# Mutating an antibody Fv against YcgZ

The most distinctive residue at this site on YcgZ, a putative two-component-system connector protein from Mixta, was the site's only aspartate, a negative charge on a helix beside a run of nonpolar side chains. The structures and outcomes below are plausible predictions from a model, and none was measured.

Target: MMQQQRWTPEAGCKPVQPYAMADSTIPTRQETLGQVVEDILRAGQSVNRKAICSRLLVKLDGAAGTEMETHYHGLLALVLGRE

Starting Fv: VH: QVQLVQSGAEVKKPGSSVKVSCKASGGTSTIRRFGWVRQAPGQGLEWVGSVSFTSGNPNYARKFQGRVTITADKSSNIAYMELTSLRFEDTAVYYCARIFLGVSDDGSSVSLYPFDVWGQGTTVTVSS VL: QSALTQPPSASGSPGQSVTISCTGTYNGIGFVQGVSWYQQHAGKVPKLMIFEDSQRPSGVPDRFSGSKSGNTASLTVSGLQAEDEADYYCSSYVLSTSETVFGGGTKLTVL

Predicted starting complex, target first:
């Protein structure tokens, strides 16, 4: 009675980003949000607006005065519905 | 009940430096960011800079760039501000303040920049 | 010259309402995180009264309210009391320069 839940092992899935990133390249919104959601799930936490905003605030705190600051501000605006 | 306690008043000569400390005590909340705000006699509030306790990265008002160094010591919960090449115009009360970083429980509001807890201020007098 | 402009003074009689304005000299004041307001009595440290345009910290009376429309934020003090006599400062983050700025302050006199 092993496999009434037939699961493909999702642990074998890897992010596919072989060409997307140079050192100075700003990530896409999808890439950043994907990483944030993954971090929340790996921490055993529920994915919700509060959890996403909390992670973005920490990233933004570390990004003051950098090119990433505008990127994280834009994501906060998106998640808060203020665009 | 977080309290911020600053080092004592300083009298300095022009061209010298001053280093002001700010220690967080009380409460159990982790301090993530501090800011420094000064007020010259009879004048308004002026932001000097901020520091993240998480990253150690400071951020300075352009006016002070090159003369100010703001640091944070996570292990002691002390932030420092050092201002060099002092002038008479640097005479002011220097406040440290906690920056509250948070998200409302329903995720509808964020807090990133407001100063919610203030130190008592440190008077720095630059005179010859 | 400040990126946030406030009138230098305001006044009202007890029981009245007074509104203090804060206008950016650039577009987008308080983007995302909003505008904050601070009260400072003579000889005292500043106190946060409003953040994120209209939120009150615990312990701030509800007769203090904040709003923002376009590039102007407003602090309204209703039911004016003698202890409301103080200096009031708005503050915002300027994303383009990565700086926190304060307005020049408004001295509120209770007549």
């Amino acid at each position: 009675m092993m496999q009434q839940q037939r699961w493909t092992p999702e642990a074998g899935c890897k992010p596919v980003q072989p060409y997307a990133m140079a050192d100075s390249t700003i990530p896409t919104r999808q890439e950043t949000l994907g990483q944030v959601v993954e971090d929340i799930l790996r921490a055993g936490q529920s994915v919700n607006r509060k959890a996403i905003c909390s992670r973005l605030l920490v990233k933004l705190d570390g990004a003051a005065g950098t090119e990433m600051e505008t990127h994280y501000h834009g994501l906060l605006a998106l998640v808060l519905g203020r665009e | 009940q977080v309290q911020l306690v600053q080092s004592g008043a300083e009298v300095k000569k022009p061209g010298s430096s001053v280093k002001v400390s700010c220690k967080a005590s009380g409460g159990t909340s982790t301090i993530r960011r501090f800011g420094w705000v000064r007020q010259a006699p009879g004048q308004g509030l002026e932001w000097v800079g901020s520091v993240s306790f998480t990253s150690g990265n400071p951020n300075y008002a352009r006016k002070f760039q090159g003369r100010v160094t703001i640091t944070a010591d996570k292990s002691s919960n002390i932030a420092y501000m050092e201002l060099t090449s002092l002038r008479f115009e640097d005479t002011a009360v220097y406040y440290c303040a906690r920056i509250f970083l948070g998200v409302s429980d329903d995720g509808s509001s964020v807090s990133l920049y407001p100063f919610d807890v203030w130190g008592q201020g440190t008077t720095v007098t630059v005179s010859s | 010259q400040s990126a946030l402009t406030q009138p230098p003074s305001a006044s009202g009689s007890p029981g009245q309402s007074v509104t203090i304005s804060c206008t950016g000299t650039y577009n987008g004041i308080g983007f995302v995180q909003g505008v904050s307001w601070y009260q400072q009595h003579a000889g005292k440290v500043p106190k946060l009264m409003i953040f994120e345009d209209s939120q009150r910290p615990s312990g701030v009376p509800d007769r203090f309210s904040g709003s923002k429309s376009g590039n102007t934020a407003s602090l309204t003090v209703s039911g004016l009391q003698a202890e409301d006599e103080a200096d009031y400062y708005c503050s915002s983050y300027v994303l383009s320069t990565s700086e926190t700025v304060f307005g020049g302050g408004t001295k509120l006199t209770v007549l």

Numbering is sequential along each chain. Antibody residues are labelled heavy or light, and unlabelled residues belong to the target.

At the start, heavy Arg33 and heavy Ser52 held that aspartate, Asp61. CDR-H3 covered Cys53, Leu57, Leu60 and Leu80 and reached the basic Lys50 and Arg82, while the light chain met Glu69, His73 and Ala77.

## Round 1

Relative to the starting design, heavy D105Y + D106Y was predicted to bind far worse. In CDR-H3, heavy Asp105 had formed a salt bridge with Lys50, and heavy Asp106 had brushed Arg49. The variant could not be placed reliably, perhaps because neutral, bulky rings were poor substitutes for acids facing a basic patch.

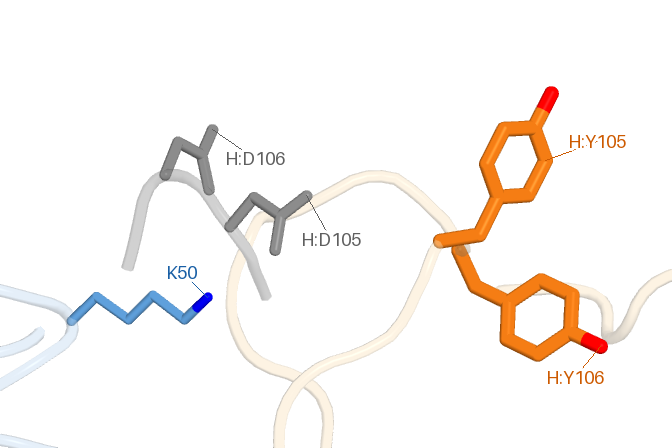
Heavy D105Y + D106Y near Lys50, overlaid on the earlier pose, with old side chains gray, new ones orange and target residues blue. Dashes in these pictures mark polar contacts in a single prediction; the description keeps to bonds found in a majority of the models.

## Round 2

The binder bearing heavy G107K + light F31V was predicted to engage far less tightly than the running best. Heavy Gly107 had skimmed Arg49 and Lys50, where a positive charge might be repelled, and the lysine found no lasting partner. In CDR-L1, light Val31 only grazed Ala77, which the phenylalanine had rested against. The pose moved, and heavy Ser108 lost its backbone hydrogen bond to Arg82.

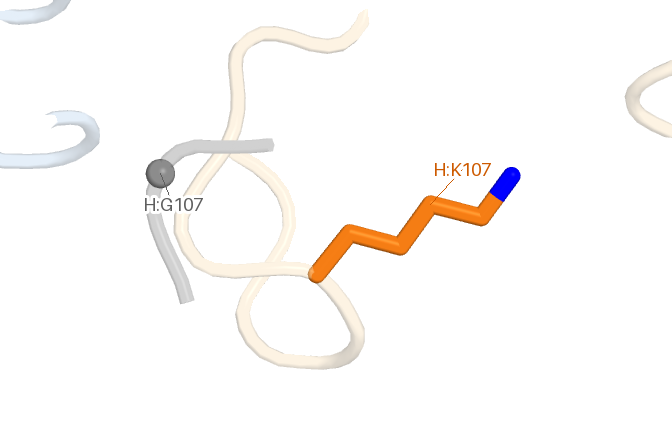
Heavy G107K, with no target residue near enough to draw.

## Round 3

The heavy R33F + light L95I variant's modelled engagement faded sharply. Heavy Arg33 in CDR-H1 had made a salt bridge with Asp61, and light Leu95 in CDR-L3 had lain against Glu69 and His73. No trustworthy pose emerged. Removing the charge looked like the harsher change, though isoleucine's different branching could also have mattered.

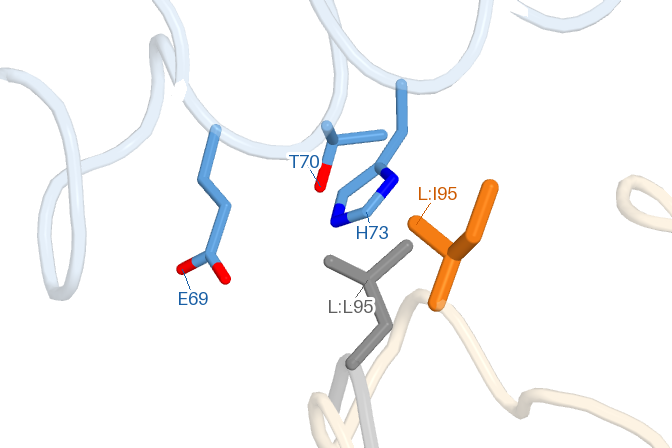
Light L95I beside Glu69, Thr70 and His73.

## Round 4

Here's my read on heavy D105T + S109G: a large predicted loss in affinity. Threonine could not replace the salt bridge to Lys50, and glycine removed a CDR-H3 side chain that had only brushed Leu80 and Arg82. The binding position became uncertain, and I suspected the missing acid most.

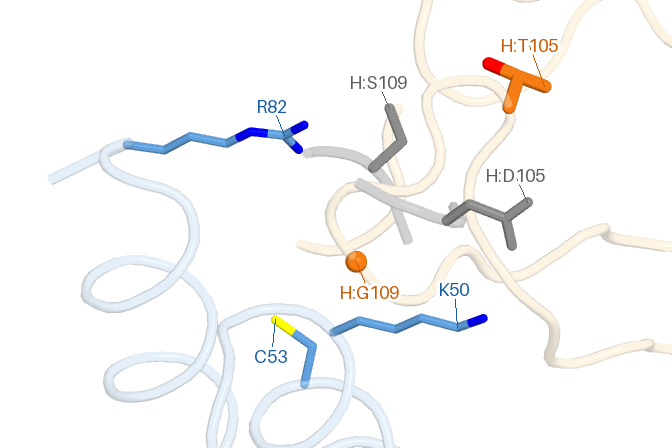
Heavy D105T + S109G with Lys50, Cys53 and Arg82.

## Round 5

Carrying heavy R33H + S104D, the modelled complex appeared far less stable than the running best. Histidine, shorter and mostly neutral, was an unlikely replacement for arginine opposite Asp61. Heavy Ser104 in CDR-H3 had been on the fringe of Lys50, but an acid there evidently did not rescue the pair, which had no dependable pose.

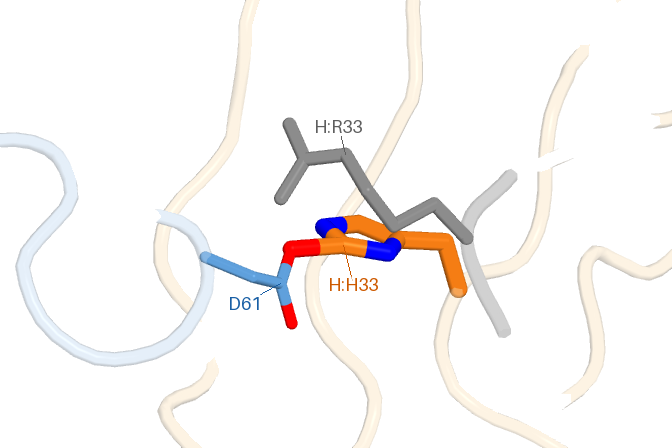
Heavy R33H opposite Asp61.

## Round 6

Relative to the running best, heavy D105E + S108D was predicted to bind worse. Heavy Glu105 kept the negative charge yet lost the Lys50 salt bridge, suggesting that side-chain length mattered too. Nearby, heavy Asp108 merely brushed Arg49, whereas the serine's backbone had hydrogen-bonded to Arg82.

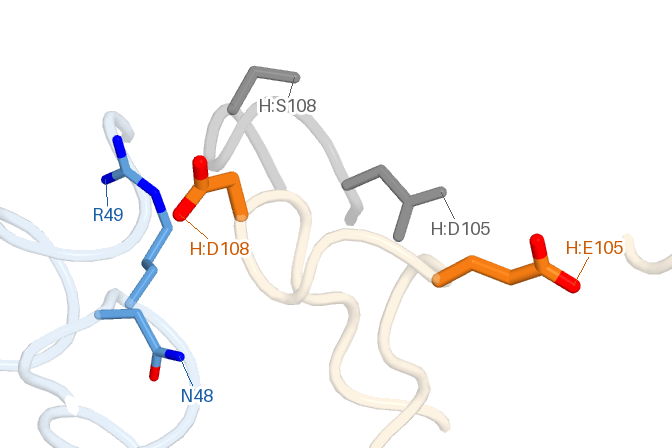
Heavy D105E + S108D near Asn48 and Arg49.

## Round 7

The binder bearing heavy S52Q + V110I was expected to engage much less tightly than the running best. Heavy Ser52 in CDR-H2 had hydrogen-bonded to Asp61, and heavy Val110 in CDR-H3 had nestled among Cys53, Leu57 and Leu80. Both replacements were larger, so crowding was plausible, but without a reliable pose I could not say where.

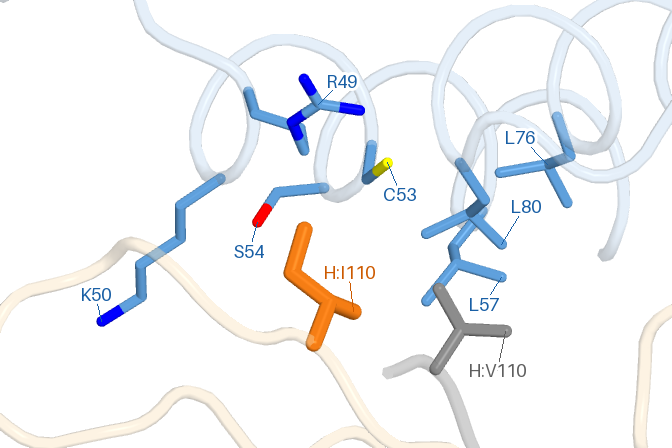
Heavy V110I among Cys53, Leu57, Leu76 and Leu80.

## Round 8

The light Q33H + L95H variant's predicted engagement weakened. In CDR-L1, light His33 preserved the hydrogen bond to His73 and added packing against it. Light His95 also met His73 but gave up Glu69, and light Tyr93 stopped packing there too. Loosening around Glu69 may have outweighed the gain.

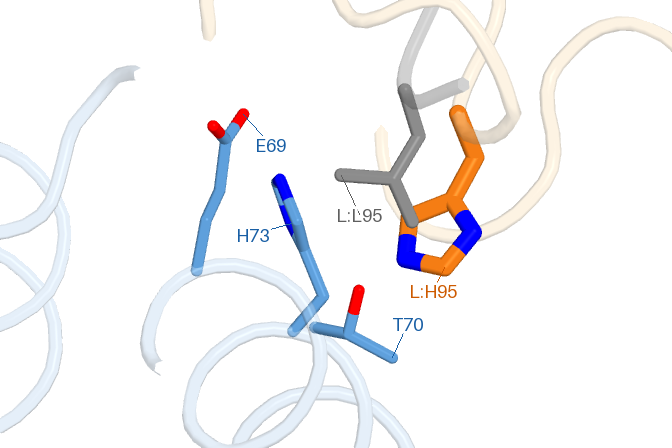
Light L95H with Glu69, Thr70 and His73.

## Round 9

My read on heavy D106Q + V110F: an expected loss in affinity. Heavy Gln106 grazed Arg49 as the aspartate had, but without a complementary charge. Heavy Phe110 kept Leu57 and Leu80 while trading Cys53 for Leu76. The ring may have fitted this nonpolar patch less neatly than valine.

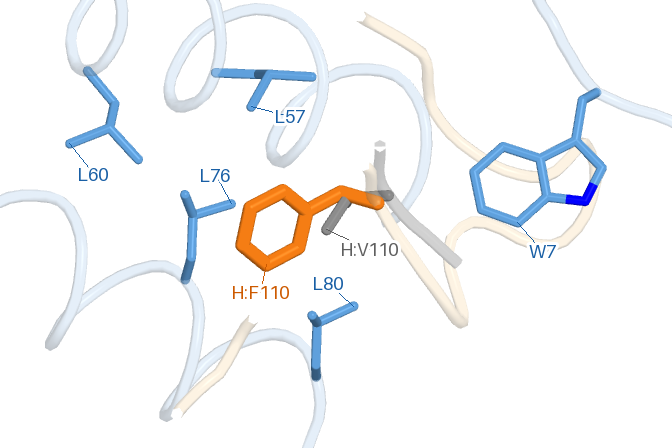
Heavy V110F with Trp7, Leu57, Leu60, Leu76 and Leu80.

## Round 10

Carrying light F31P + Q33N, the complex appeared more stable in the model and became the running best. Where phenylalanine had packed against Ala77 alone, light Pro31 also reached Leu80 and Arg82. The shorter light Asn33 gave up the hydrogen bond to His73, and light Val32 lost its backbone bond to Arg82. A compact, rigid proline may have seated CDR-L1 well enough to compensate, though neither mutation was tested alone.

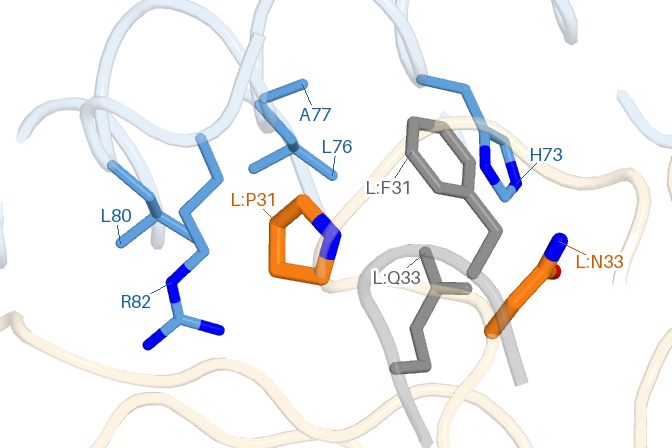
Light F31P + Q33N along His73, Ala77, Leu80 and Arg82.

## Round 11

Relative to the new running best, light V32Y + L95S was expected to bind worse. Light Tyr32 kept valine's contacts with His73 and Leu76 and added Leu60, but light Ser95 let go of Glu69 and His73. Light Tyr93 again lost its Glu69 packing, while CDR-H2 contacts reshuffled around Gly62 and Ala64. Serine was perhaps too small to do leucine's job.

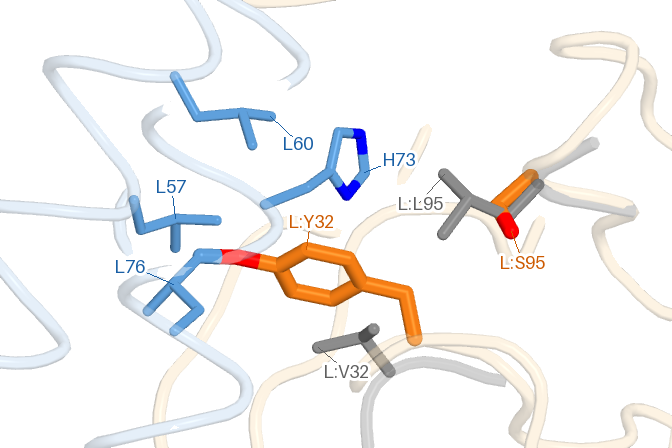
Light V32Y + L95S with Leu57, Leu60, His73 and Leu76.

## Round 12

The binder bearing heavy G102F + Y113N was predicted to hold the target far less tightly than the running best. Despite its size, heavy Phe102 only skimmed Leu57, as glycine had. Heavy Asn113 lost the tyrosine's hydrogen bond and ring packing with His73, which may have unseated CDR-H3. The Fv shifted, and a new salt bridge from heavy Arg33 to Glu69 did not make up for it.

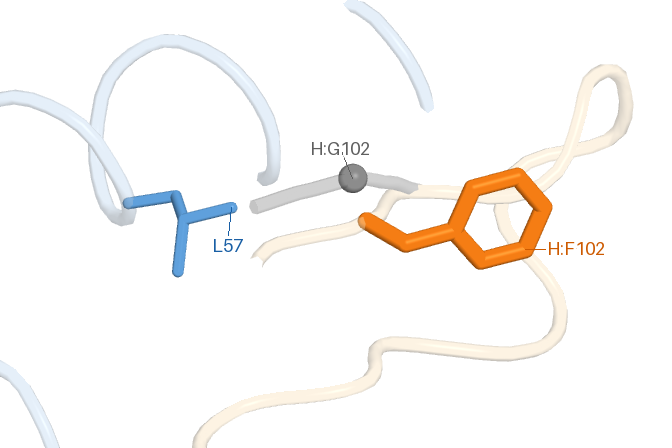
Heavy G102F next to Leu57.

## Round 13

The heavy V103K + light P31A variant's computed engagement fell steeply. Heavy Val103 in CDR-H3 had sat against Lys50, Cys53, Ser54 and Leu57, an unpromising place for another positive charge. Alanine also removed the ring of light Pro31 from Ala77, Leu80 and Arg82. The model settled on no convincing arrangement.

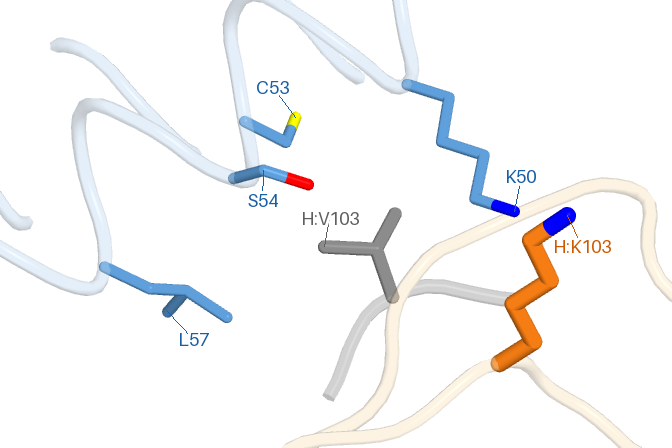
Heavy V103K facing Lys50, Cys53, Ser54 and Leu57.

## Round 14

Here's my read on heavy S109G + light I29P: no real difference in predicted affinity, so the running best stayed. Heavy Gly109 brushed Leu80 and Arg82 much as serine had, plus Trp7. Light Pro29 in CDR-L1 lost only a faint touch on Ala77. This tolerance pointed to heavy D105T as round 4's problem, although the background had since changed.

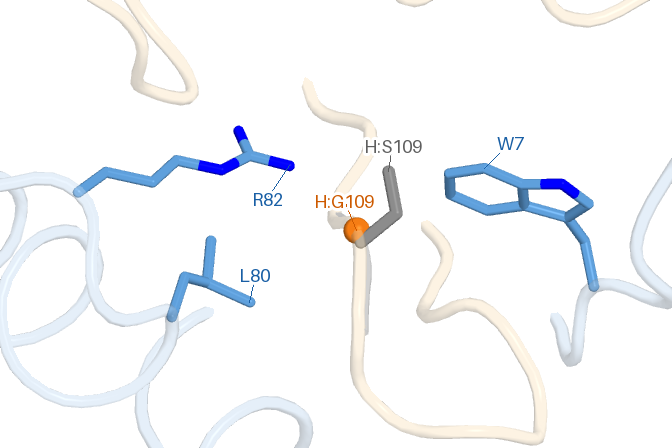
Heavy S109G near Trp7, Leu80 and Arg82.

## Round 15

Carrying heavy T30I + P58I, the predicted complex appeared more stable and took over as the running best. Neither original residue had held a consistent contact. Now heavy Ile30 in CDR-H1 leaned on Ala11, and heavy Ile58 in CDR-H2 grazed Ala64. The unchanged heavy Ile31 gained packing against Leu57, Val58 and Asp61, while heavy Arg33 lost its packing on Asp61 but kept the salt bridge. The pair may have helped by settling CDR-H1 onto nonpolar surface.

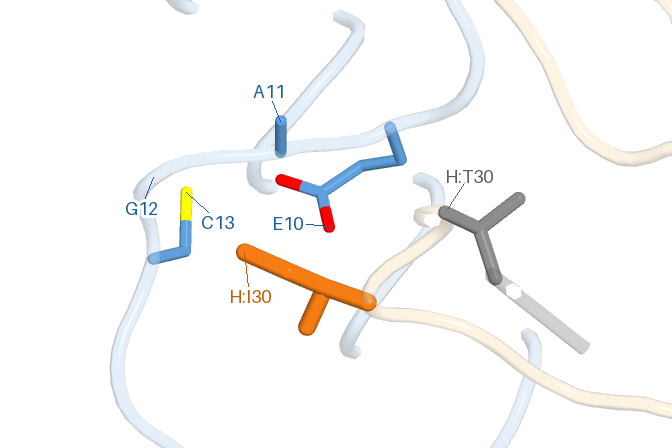
Heavy T30I beside Glu10, Ala11, Gly12 and Cys13.

## Round 16

Relative to the running best, heavy S52K + light F51V was predicted to bind far worse. Heavy Lys52 replaced serine's hydrogen bond with a salt bridge to Asp61, but the pose moved and heavy Ile31 lost its recent packing. In the framework, light Val51 no longer reached Trp7 as phenylalanine had. Either the long lysine or the missing ring could have been responsible.

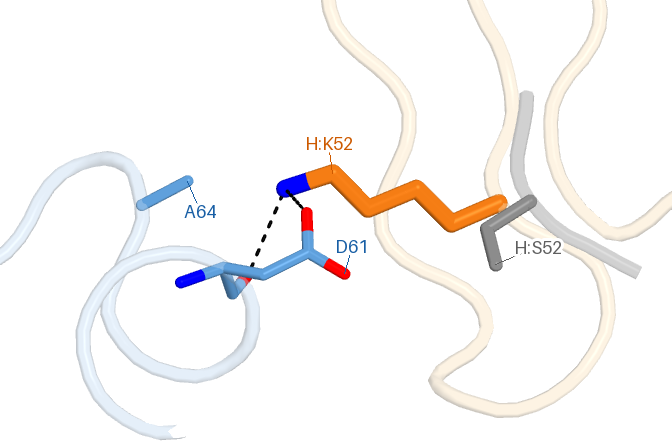
Heavy S52K with Asp61 and Ala64.

## Round 17

The binder bearing heavy G102D + V103F was expected to engage far less tightly than the running best. Heavy Phe103 retained valine's packing partners but lost its backbone hydrogen bond with Thr8. Heavy Asp102 lost glycine's glancing contacts with Trp7, Thr8, Pro9 and Leu57. As the pose shifted, heavy Phe100 came off Trp7 and Pro9, suggesting little room for larger side chains beside this strand.

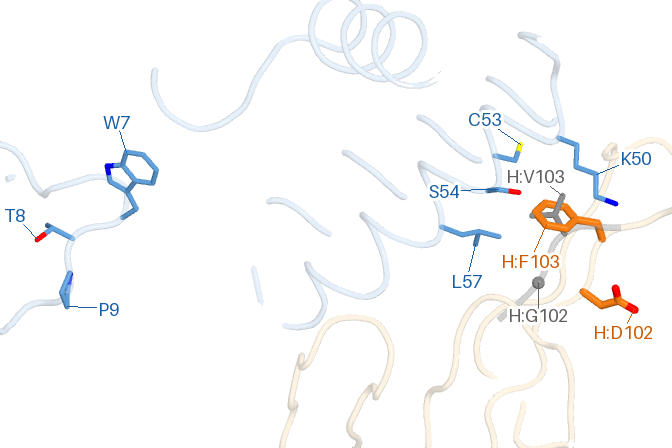
Heavy G102D + V103F with Trp7, Thr8, Pro9, Lys50, Cys53, Ser54 and Leu57.

## What the target wants

The overall best came from round 15 and carried light F31P + Q33N and heavy T30I + P58I. It had a confidently modelled interface and was predicted to bind far better than the start.

Final Fv: VH: QVQLVQSGAEVKKPGSSVKVSCKASGGTSIIRRFGWVRQAPGQGLEWVGSVSFTSGNINYARKFQGRVTITADKSSNIAYMELTSLRFEDTAVYYCARIFLGVSDDGSSVSLYPFDVWGQGTTVTVSS VL: QSALTQPPSASGSPGQSVTISCTGTYNGIGPVNGVSWYQQHAGKVPKLMIFEDSQRPSGVPDRFSGSKSGNTASLTVSGLQAEDEADYYCSSYVLSTSETVFGGGTKLTVL

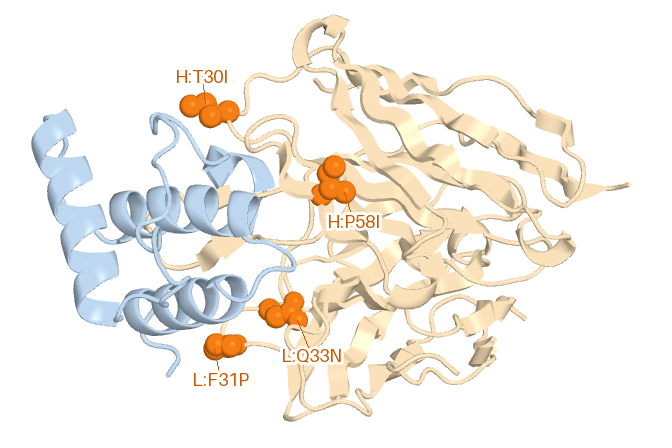
The final complex, with the target pale blue, the binder pale orange and the changed side chains as orange spheres.

Mutations always came in pairs, so these preferences are inferences. The predictions favor surrounding Asp61 with an arginine at heavy 33 and small hydroxyls at heavy 52 and 55, and meeting Lys50 with an aspartate at heavy 105. The nonpolar surface around Cys53, Leu57 and Leu80 appears to suit aliphatic side chains: heavy Ile31, Val103, Val110 and Leu112.

Along the Trp7 strand, they favor aromatics at heavy 100 and light 51, glycine at heavy 102, and backbone pairing from heavy 103 to Thr8. His73 and Glu69 are best met by heavy Tyr113, light Tyr93 and light Leu95. The predicted gains came at the rim, from the pairs that put proline at light 31 and isoleucine at heavy 30.

The predictions argue against adding positive charge near Arg49 and Lys50, enlarging the small residues at heavy 52, 102, 103 and 110, or giving up a well-placed salt bridge. An attractive new contact was no guarantee of better predicted binding when others loosened around it.